# Substitutions in a minibinder against a Fur family regulator

The target was a bacterial Fur family ferric uptake transcriptional regulator.

Target sequence: MAEHEYKTNNRTKIMEFLKSNKDRTVSVSDIEDHLAGEQNPVNKTTIYRYLDKLEADGNVIKYAAEKGDKATYQYVEREHKCDEHLHLKCTRCGMIIHLDCEFMDEISEHVAKDHGFRIQCKNSIIYGLCERCQKLQKD

Starting binder sequence: SLSPAERARMQMVAMVEFLRRLAGATNDVSQVRDVKRMMIRKARRDPGAKREDIRRFERELQAILDEHKRRVAAQ

Predicted structure:
């Protein structure tokens, strides 16, 4: 089996996992565990290398680690290749919600045109707990 | 996966925080007012948004605008 073909298969499966989880962030360990569970293990170094390429290409957003936590990643839809939107992140389950790109563009255009103000929200994150995770805390 | 109502509520939470940050960054009351109106229109057009959530959202946005007006008036 050619190295190029093997590498392409791994990349396809990583991309499929990212797309299937586009509503939340995932870690490298999440990707590694998923692939191992499908009997197609891929080491972390290979996963990191591909994620670096995807980030450089604008296909994922990398969320920097804080206080010893590992970085997490979220797939960016082709139509949503914009890192200027405000995000909500659930600190327990990793769920991400972001505002509609078209709506945010509408706001930015209005404010710039009518009020002379350029809005910049690059990589802005609000951390909290989603409703479902709040219910789990009461247990 | 989030239900349509849960997604709409989370989007409203994000919009409230966005308006709060915008209000902190400007002394232009009309800017904050216009963005509030755009946000309310967006939420009312969301078929997943529940009426009670939209009413709470509208009250939260109005409170931000009212506080901003008071701050600007005190200058």

All structures and binding outcomes below are computer predictions, not measurements.

## p.Met10Ala, p.Ala14Val and p.Glu17Ile

Combining p.Met10Ala, p.Ala14Val and p.Glu17Ile in binder helix 1 left predicted affinity about the same. Ala10 lost contact with target Met95, Val14 added target Ile97, and Ile17 exchanged target Ile126 for Leu88, so gains and losses may have cancelled. The starting binder remained the parent, the best design so far and the basis for the next.

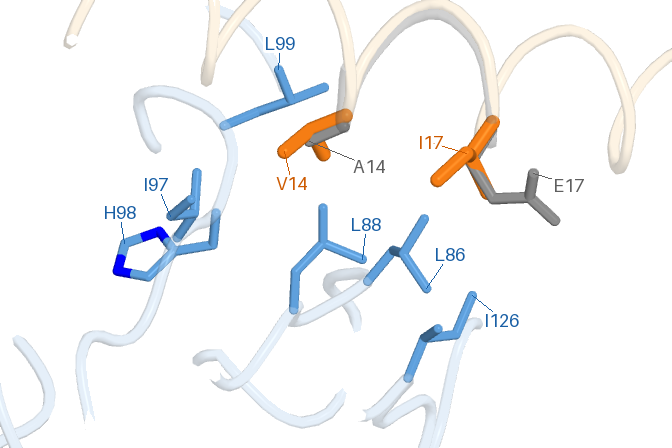
Substitutions p.Ala14Val and p.Glu17Ile near target Leu86, Leu88 and Ile97, with old side chains gray, new ones orange and target residues blue. Only one of the repeated predictions is pictured each time, with dashes for its possible hydrogen bonds; the discussion ignores those that don't recur across predictions.

## p.Lys42His

In helix 2, p.Lys42His had little effect on predicted affinity and was not kept. Binder Lys42 had formed a salt bridge with target Asp100, whereas histidine simply rested against Asp100 and Phe103. The charge pair therefore appeared dispensable.

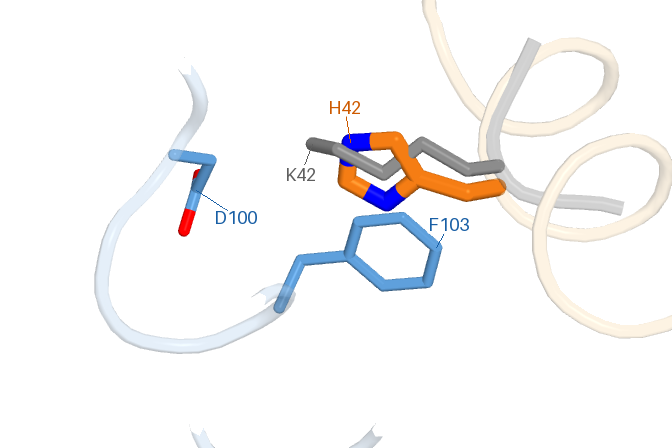
Substitution p.Lys42His beside target Asp100 and Phe103.

## p.Leu2Met

Predicted affinity held steady with p.Leu2Met, and the parent was retained. From the binder's N-terminal loop, both side chains lay against target Met95 and Ile97, as expected for hydrophobic residues of similar size.

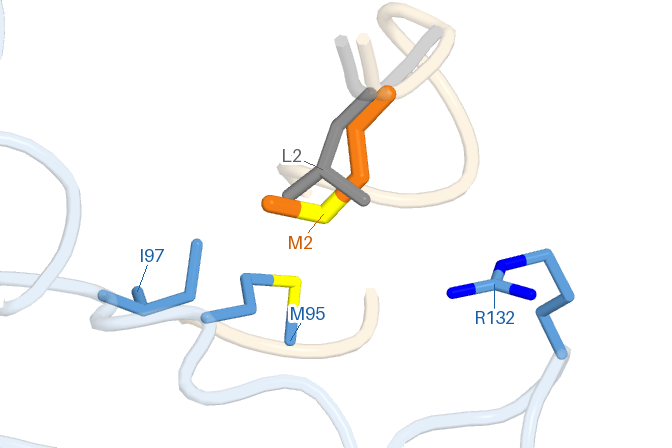
Substitution p.Leu2Met with target Met95, Ile97 and Arg132.

## p.Arg9His, p.Val35Leu and p.Lys42Glu

With p.Arg9His, p.Val35Leu and p.Lys42Glu, predicted affinity fell sharply, and the design was discarded. It could not be placed reliably on the target. In the parent, Arg9 and Lys42 had paired with target Glu131 and Asp100, while Val35 met target Ile107. Removing both positive charges and putting an acid near Asp100 may have been costly, but no substitution was tested separately.

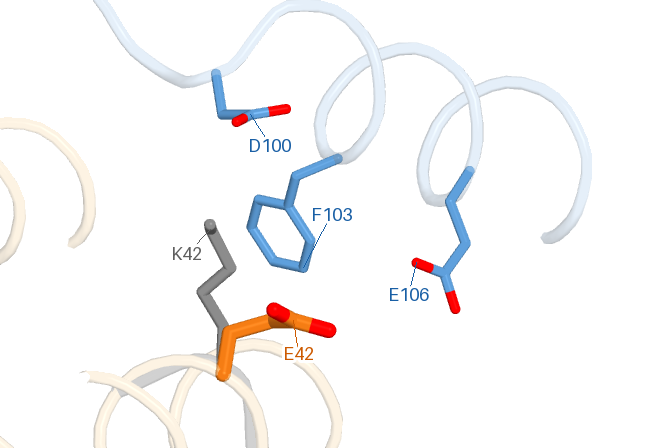
Substitution p.Lys42Glu, overlaid on the parent's pose, near target Asp100, Phe103 and Glu106.

## p.Gln11Phe, p.Phe18Val and p.Asp28Tyr

The combination of p.Gln11Phe, p.Phe18Val and p.Asp28Tyr caused a large fall in predicted affinity and was dropped. Its binding mode was uncertain. Binder Gln11 had hydrogen-bonded to the backbone of target His98, and binder Asp28 to target His115, while binder Phe18 sat among target Met104, Ile107, Ile119 and Cys121. Lost hydrogen bonds, reduced hydrophobic packing or both could have been responsible.

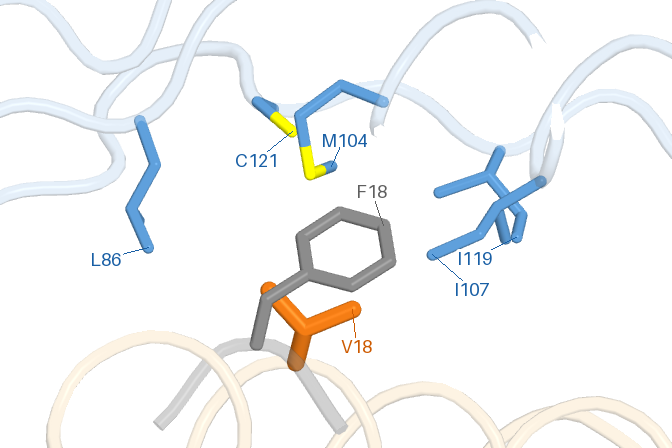
Substitution p.Phe18Val among target Met104, Ile107, Ile119 and Cys121.

## p.Gln31Met

Predicted affinity rose with p.Gln31Met in helix 2, and this design became the parent. Methionine touched the same target residues as glutamine had: Val111, His115 and Phe117. This largely nonpolar patch probably suited a thioether better than an amide, which gives up favorable interactions with water on burial.

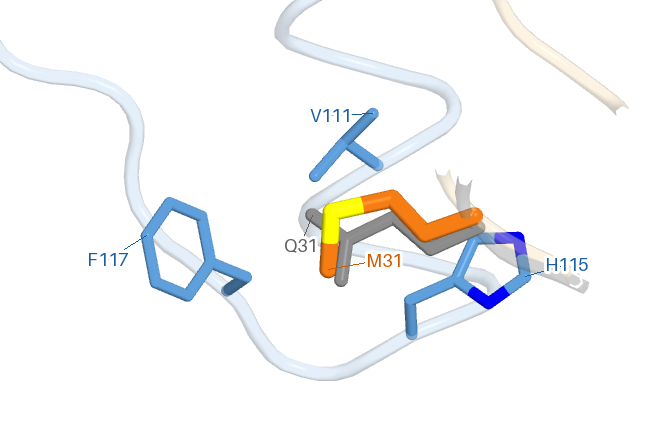
Substitution p.Gln31Met against target Val111, His115 and Phe117.

## p.Leu2Tyr

Introducing p.Leu2Tyr raised predicted affinity, and the substitution was carried forward. Tyrosine kept the contact with target Met95 and also reached target Arg132. An aromatic ring can lie favorably along arginine, which may explain a gain that methionine had not provided. Elsewhere, binder Phe18 gained target Leu99 and binder Arg21 gained target Leu86, while binder Val13 and Lys42 lost some packing.

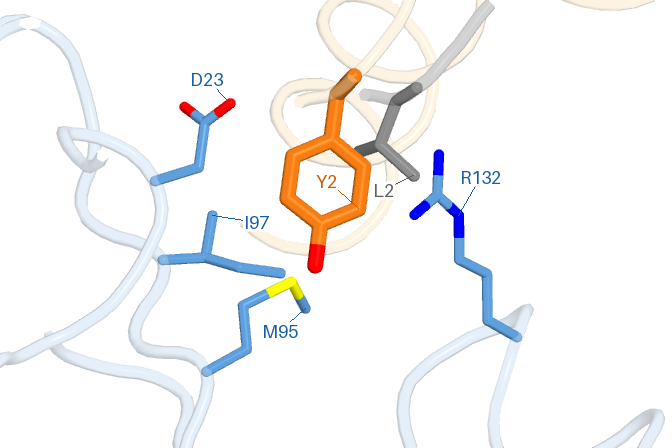
Substitution p.Leu2Tyr with target Met95, Ile97 and Arg132.

## p.Ser1Gln, p.Phe18Met and p.Ser30Leu

A design carrying p.Ser1Gln, p.Phe18Met and p.Ser30Leu roughly matched the parent in predicted affinity and was set aside. Gln1 preserved a hydrogen bond to target Arg132, made through the binder's backbone. Met18 still occupied the hydrophobic patch around target Met104, and Leu30 gave up serine's hydrogen bond to target His115 at no evident net cost.

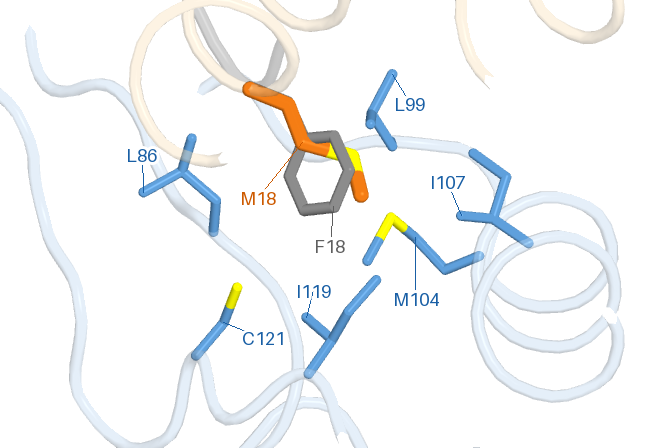
Substitution p.Phe18Met among target Leu99, Met104 and Ile107.

## p.Phe18Met

Alone, p.Phe18Met made no appreciable difference to predicted affinity, so the parent stood. Methionine retained target Leu99 and Met104 and traded Leu86, Ile119 and Cys121 for Ile107. A flexible hydrophobic chain apparently could replace the ring. Binder Ser30 also lost its hydrogen bond to target His115.

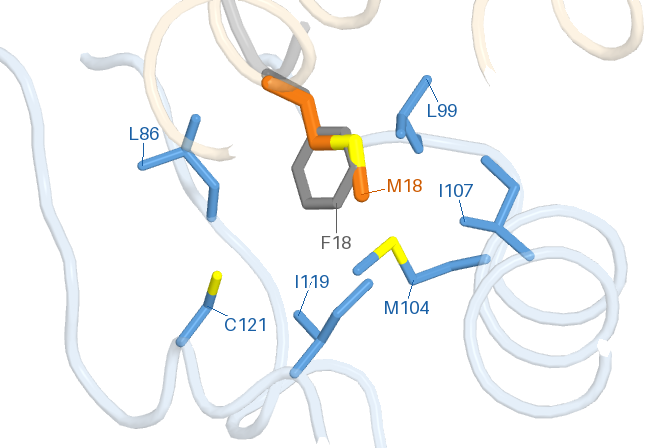
Substitution p.Phe18Met with target Leu86, Ile107, Ile119 and Cys121.

## p.Arg21Leu

Predicted affinity was essentially unchanged by p.Arg21Leu in helix 1, which was not adopted. Leucine kept arginine's contact with target Leu86 and added Ile126. The extra nonpolar contact brought no benefit, perhaps because arginine's aliphatic stem already served this surface adequately.

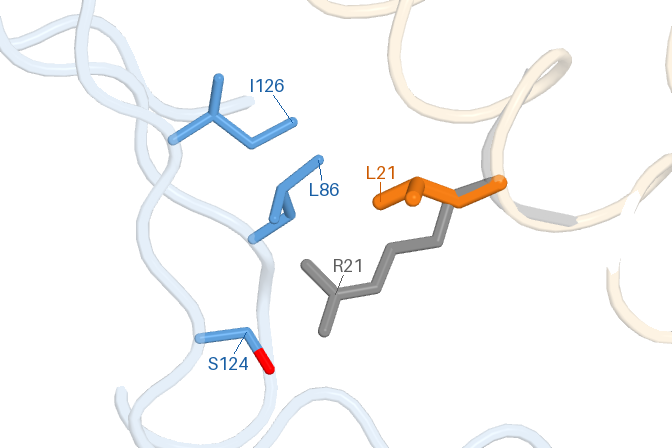
Substitution p.Arg21Leu near target Leu86, Ser124 and Ile126.

## p.Glu6Asp, p.Glu17Lys and p.Met31Trp

Together, p.Glu6Asp, p.Glu17Lys and p.Met31Trp lowered predicted affinity steeply and were rejected. No dependable complex emerged. In the parent, Glu6 had formed a salt bridge with target Arg132, Glu17 had touched target Leu88, and Met31 had covered the patch around target Phe117. A shortened acid, a reversed charge and an oversized ring were all plausible causes.

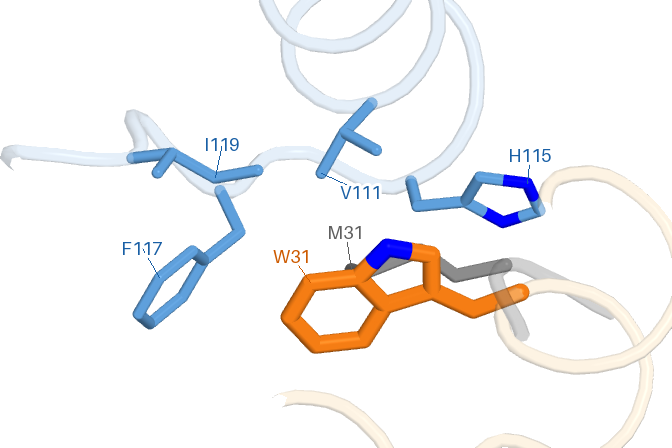
Substitution p.Met31Trp beside target Val111, His115 and Phe117.

## p.Met15Ile, p.Ser30His and p.Met38Tyr

Predicted affinity fell far below the parent's with p.Met15Ile, p.Ser30His and p.Met38Tyr, and none was kept. Ile15 held target Phe103 but lost Leu99, while Tyr38 held target Glu106 and Ile107 but lost Phe103 and His110. Neither His30 nor binder Asp28 hydrogen-bonded to target His115. The flexible methionines may have fitted this surface better than branched or rigid replacements, although the individual effects were unresolved.

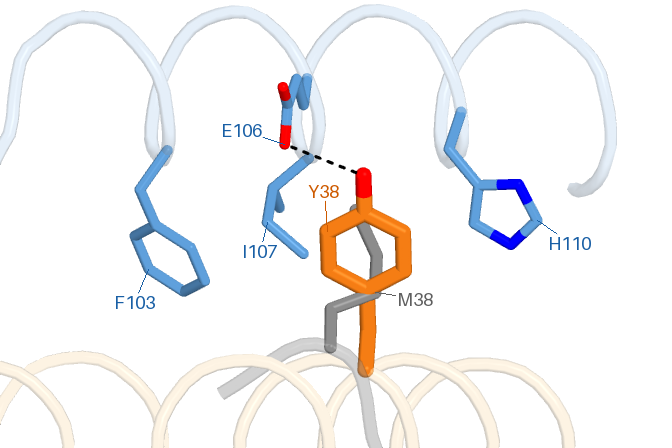
Substitution p.Met38Tyr with target Phe103, Glu106, Ile107 and His110.

## p.Val13Thr, p.Glu17Val and p.Phe57Leu

A rise in predicted affinity followed p.Val13Thr, p.Glu17Val and p.Phe57Leu, and all three entered the parent. Like the residues they replaced, Thr13 only grazed target Leu88, Val17 rested against it, and Leu57 in helix 3 made no lasting target contact. Binder Phe18 lost target Cys121, and binder Ser30 lost its hydrogen bond. These contacts did not explain the gain. Removing a charge beside Leu88 may have helped, but the earlier combination containing p.Glu17Ile had been neutral.

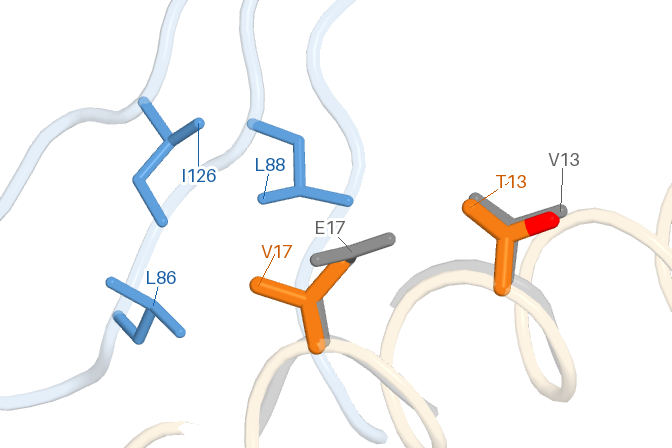
Substitutions p.Glu17Val and p.Val13Thr near target Leu86, Leu88 and Ile126.

## p.Phe18Met

On the new parent, p.Phe18Met again left predicted affinity level and was not retained. Methionine kept target Leu99, Met104 and Ile119 but lost Leu86, while binder Leu22 gained target Phe117, possibly in compensation.

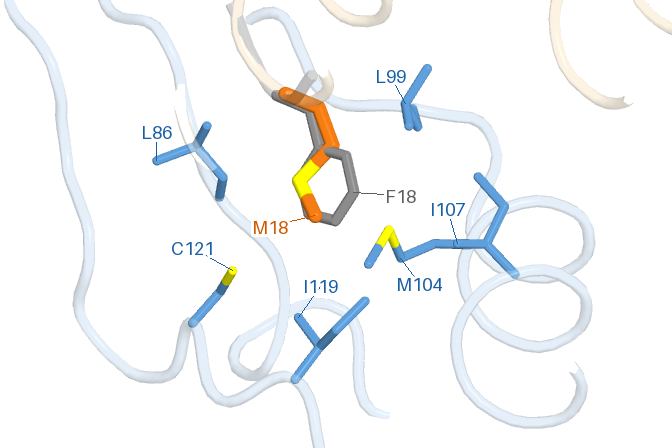
Substitution p.Phe18Met among target Leu86, Leu99, Met104 and Ile119.

## p.Phe18Met, p.Ser30Tyr and p.Lys69Arg

Predicted affinity scarcely moved with p.Phe18Met, p.Ser30Tyr and p.Lys69Arg, leaving the parent in place. Met18 made the same contacts as in the preceding design. Tyr30 only brushed target His115, and position 69 in helix 3 had no stable target partner as either lysine or arginine.

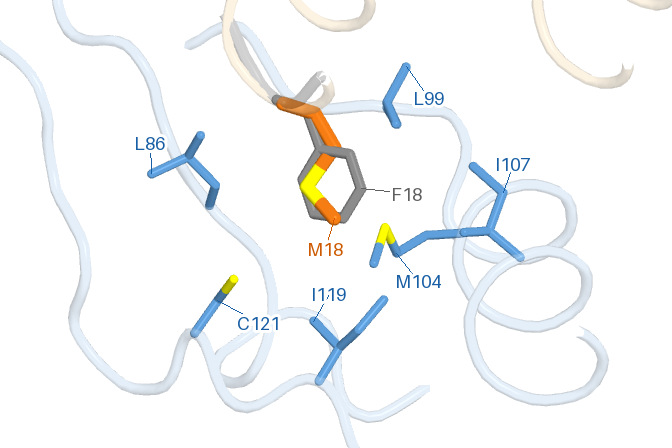
Substitution p.Phe18Met beside target Leu99, Met104 and Ile119.

## p.Arg21Leu

Repeating p.Arg21Leu on this parent produced no clear shift in predicted affinity, and arginine stayed. Leucine added target Leu86 to the existing Ile126 contact, but neighboring binder Leu22 lost target Ile119, suggesting that packing was merely redistributed.

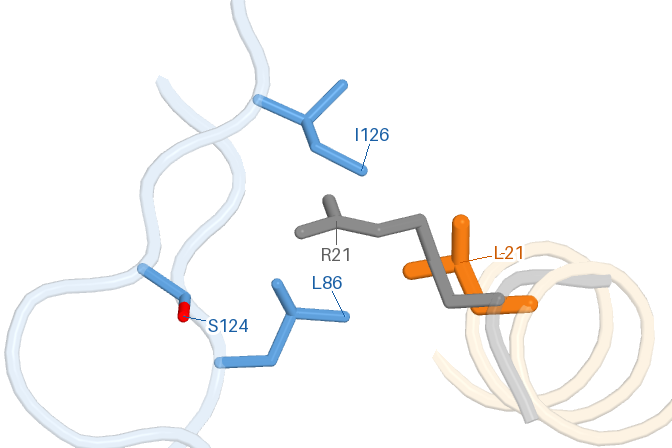
Substitution p.Arg21Leu with target Leu86, Ser124 and Ile126.

## p.Lys50Pro

The loop substitution p.Lys50Pro was neutral for predicted affinity and was not carried forward. Neither residue engaged the target consistently. The more rigid proline seemed tolerated, although binder Met15 lost contact with target Phe103.

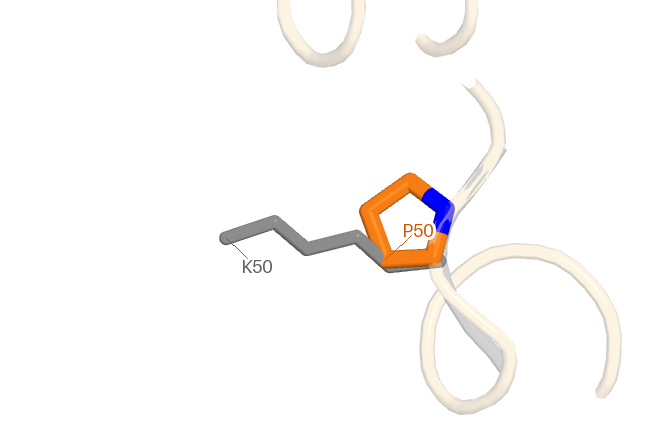
Substitution p.Lys50Pro, with no target residue near enough to show.

## p.Ser30Tyr

With p.Ser30Tyr alone, predicted affinity stayed near the parent's, and serine was kept. Both side chains made only marginal contact with target His115, so this helix 2 position probably offered the larger ring little to bury against.

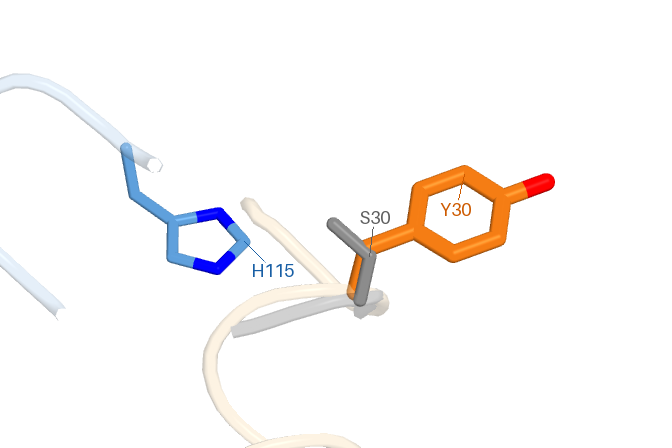
Substitution p.Ser30Tyr beside target His115.

## The resulting binder

The best design carried p.Leu2Tyr, p.Val13Thr, p.Glu17Val, p.Gln31Met and p.Phe57Leu. Its predicted affinity was far above that of the starting binder, and its interface was modelled with confidence.

Final binder sequence: SYSPAERARMQMTAMVVFLRRLAGATNDVSMVRDVKRMMIRKARRDPGAKREDIRRLERELQAILDEHKRRVAAQ

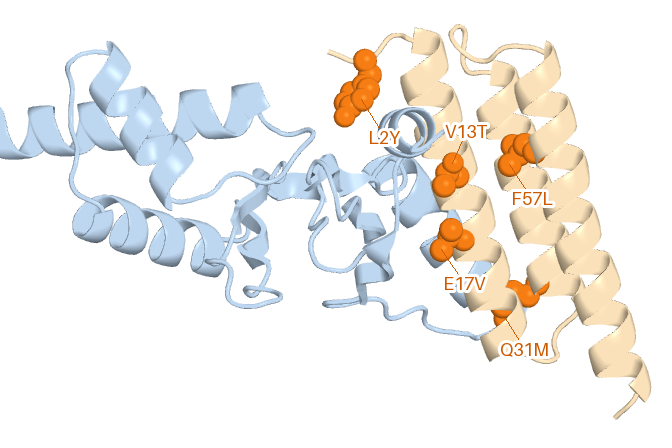
The whole final complex, with the target pale blue, the binder pale orange and side chains differing from the start as orange spheres.

## What the predictions favored

The predictions favored a broad hydrophobic face across binder helices 1 and 2. The clearest preferences were methionine at binder position 31, against target Val111, His115 and Phe117, and tyrosine at loop position 2, against target Met95 and Arg132. Binder position 18 accepted either phenylalanine or methionine beside target Leu99 and Met104. Binder Met10 covered target Met95 and Ile97, while binder Met15, Val35, Met38 and Met39 together covered target Phe103 and Ile107. Valine at binder position 17 was compatible with target Leu88, though its contribution was never isolated.

Polar contacts bordered this face. Binder Glu6, Arg7, Arg9 and Lys42 paired with target Arg132, Asp23, Glu131 and Asp100, respectively. Binder Gln11 hydrogen-bonded to the target backbone, and binder Asp28 and Asp34 to target His115. Binder positions 21, 30, 42 and 50 tolerated the single substitutions tried, without benefit.

The predictions disfavored combinations that removed several polar contacts, placed an acid near target Asp100, shrank binder residue 18 to valine, or replaced binder Met31 or Met38 with a bulky aromatic. Every large fall in predicted affinity involved three simultaneous substitutions, so each of these cautions remained an inference.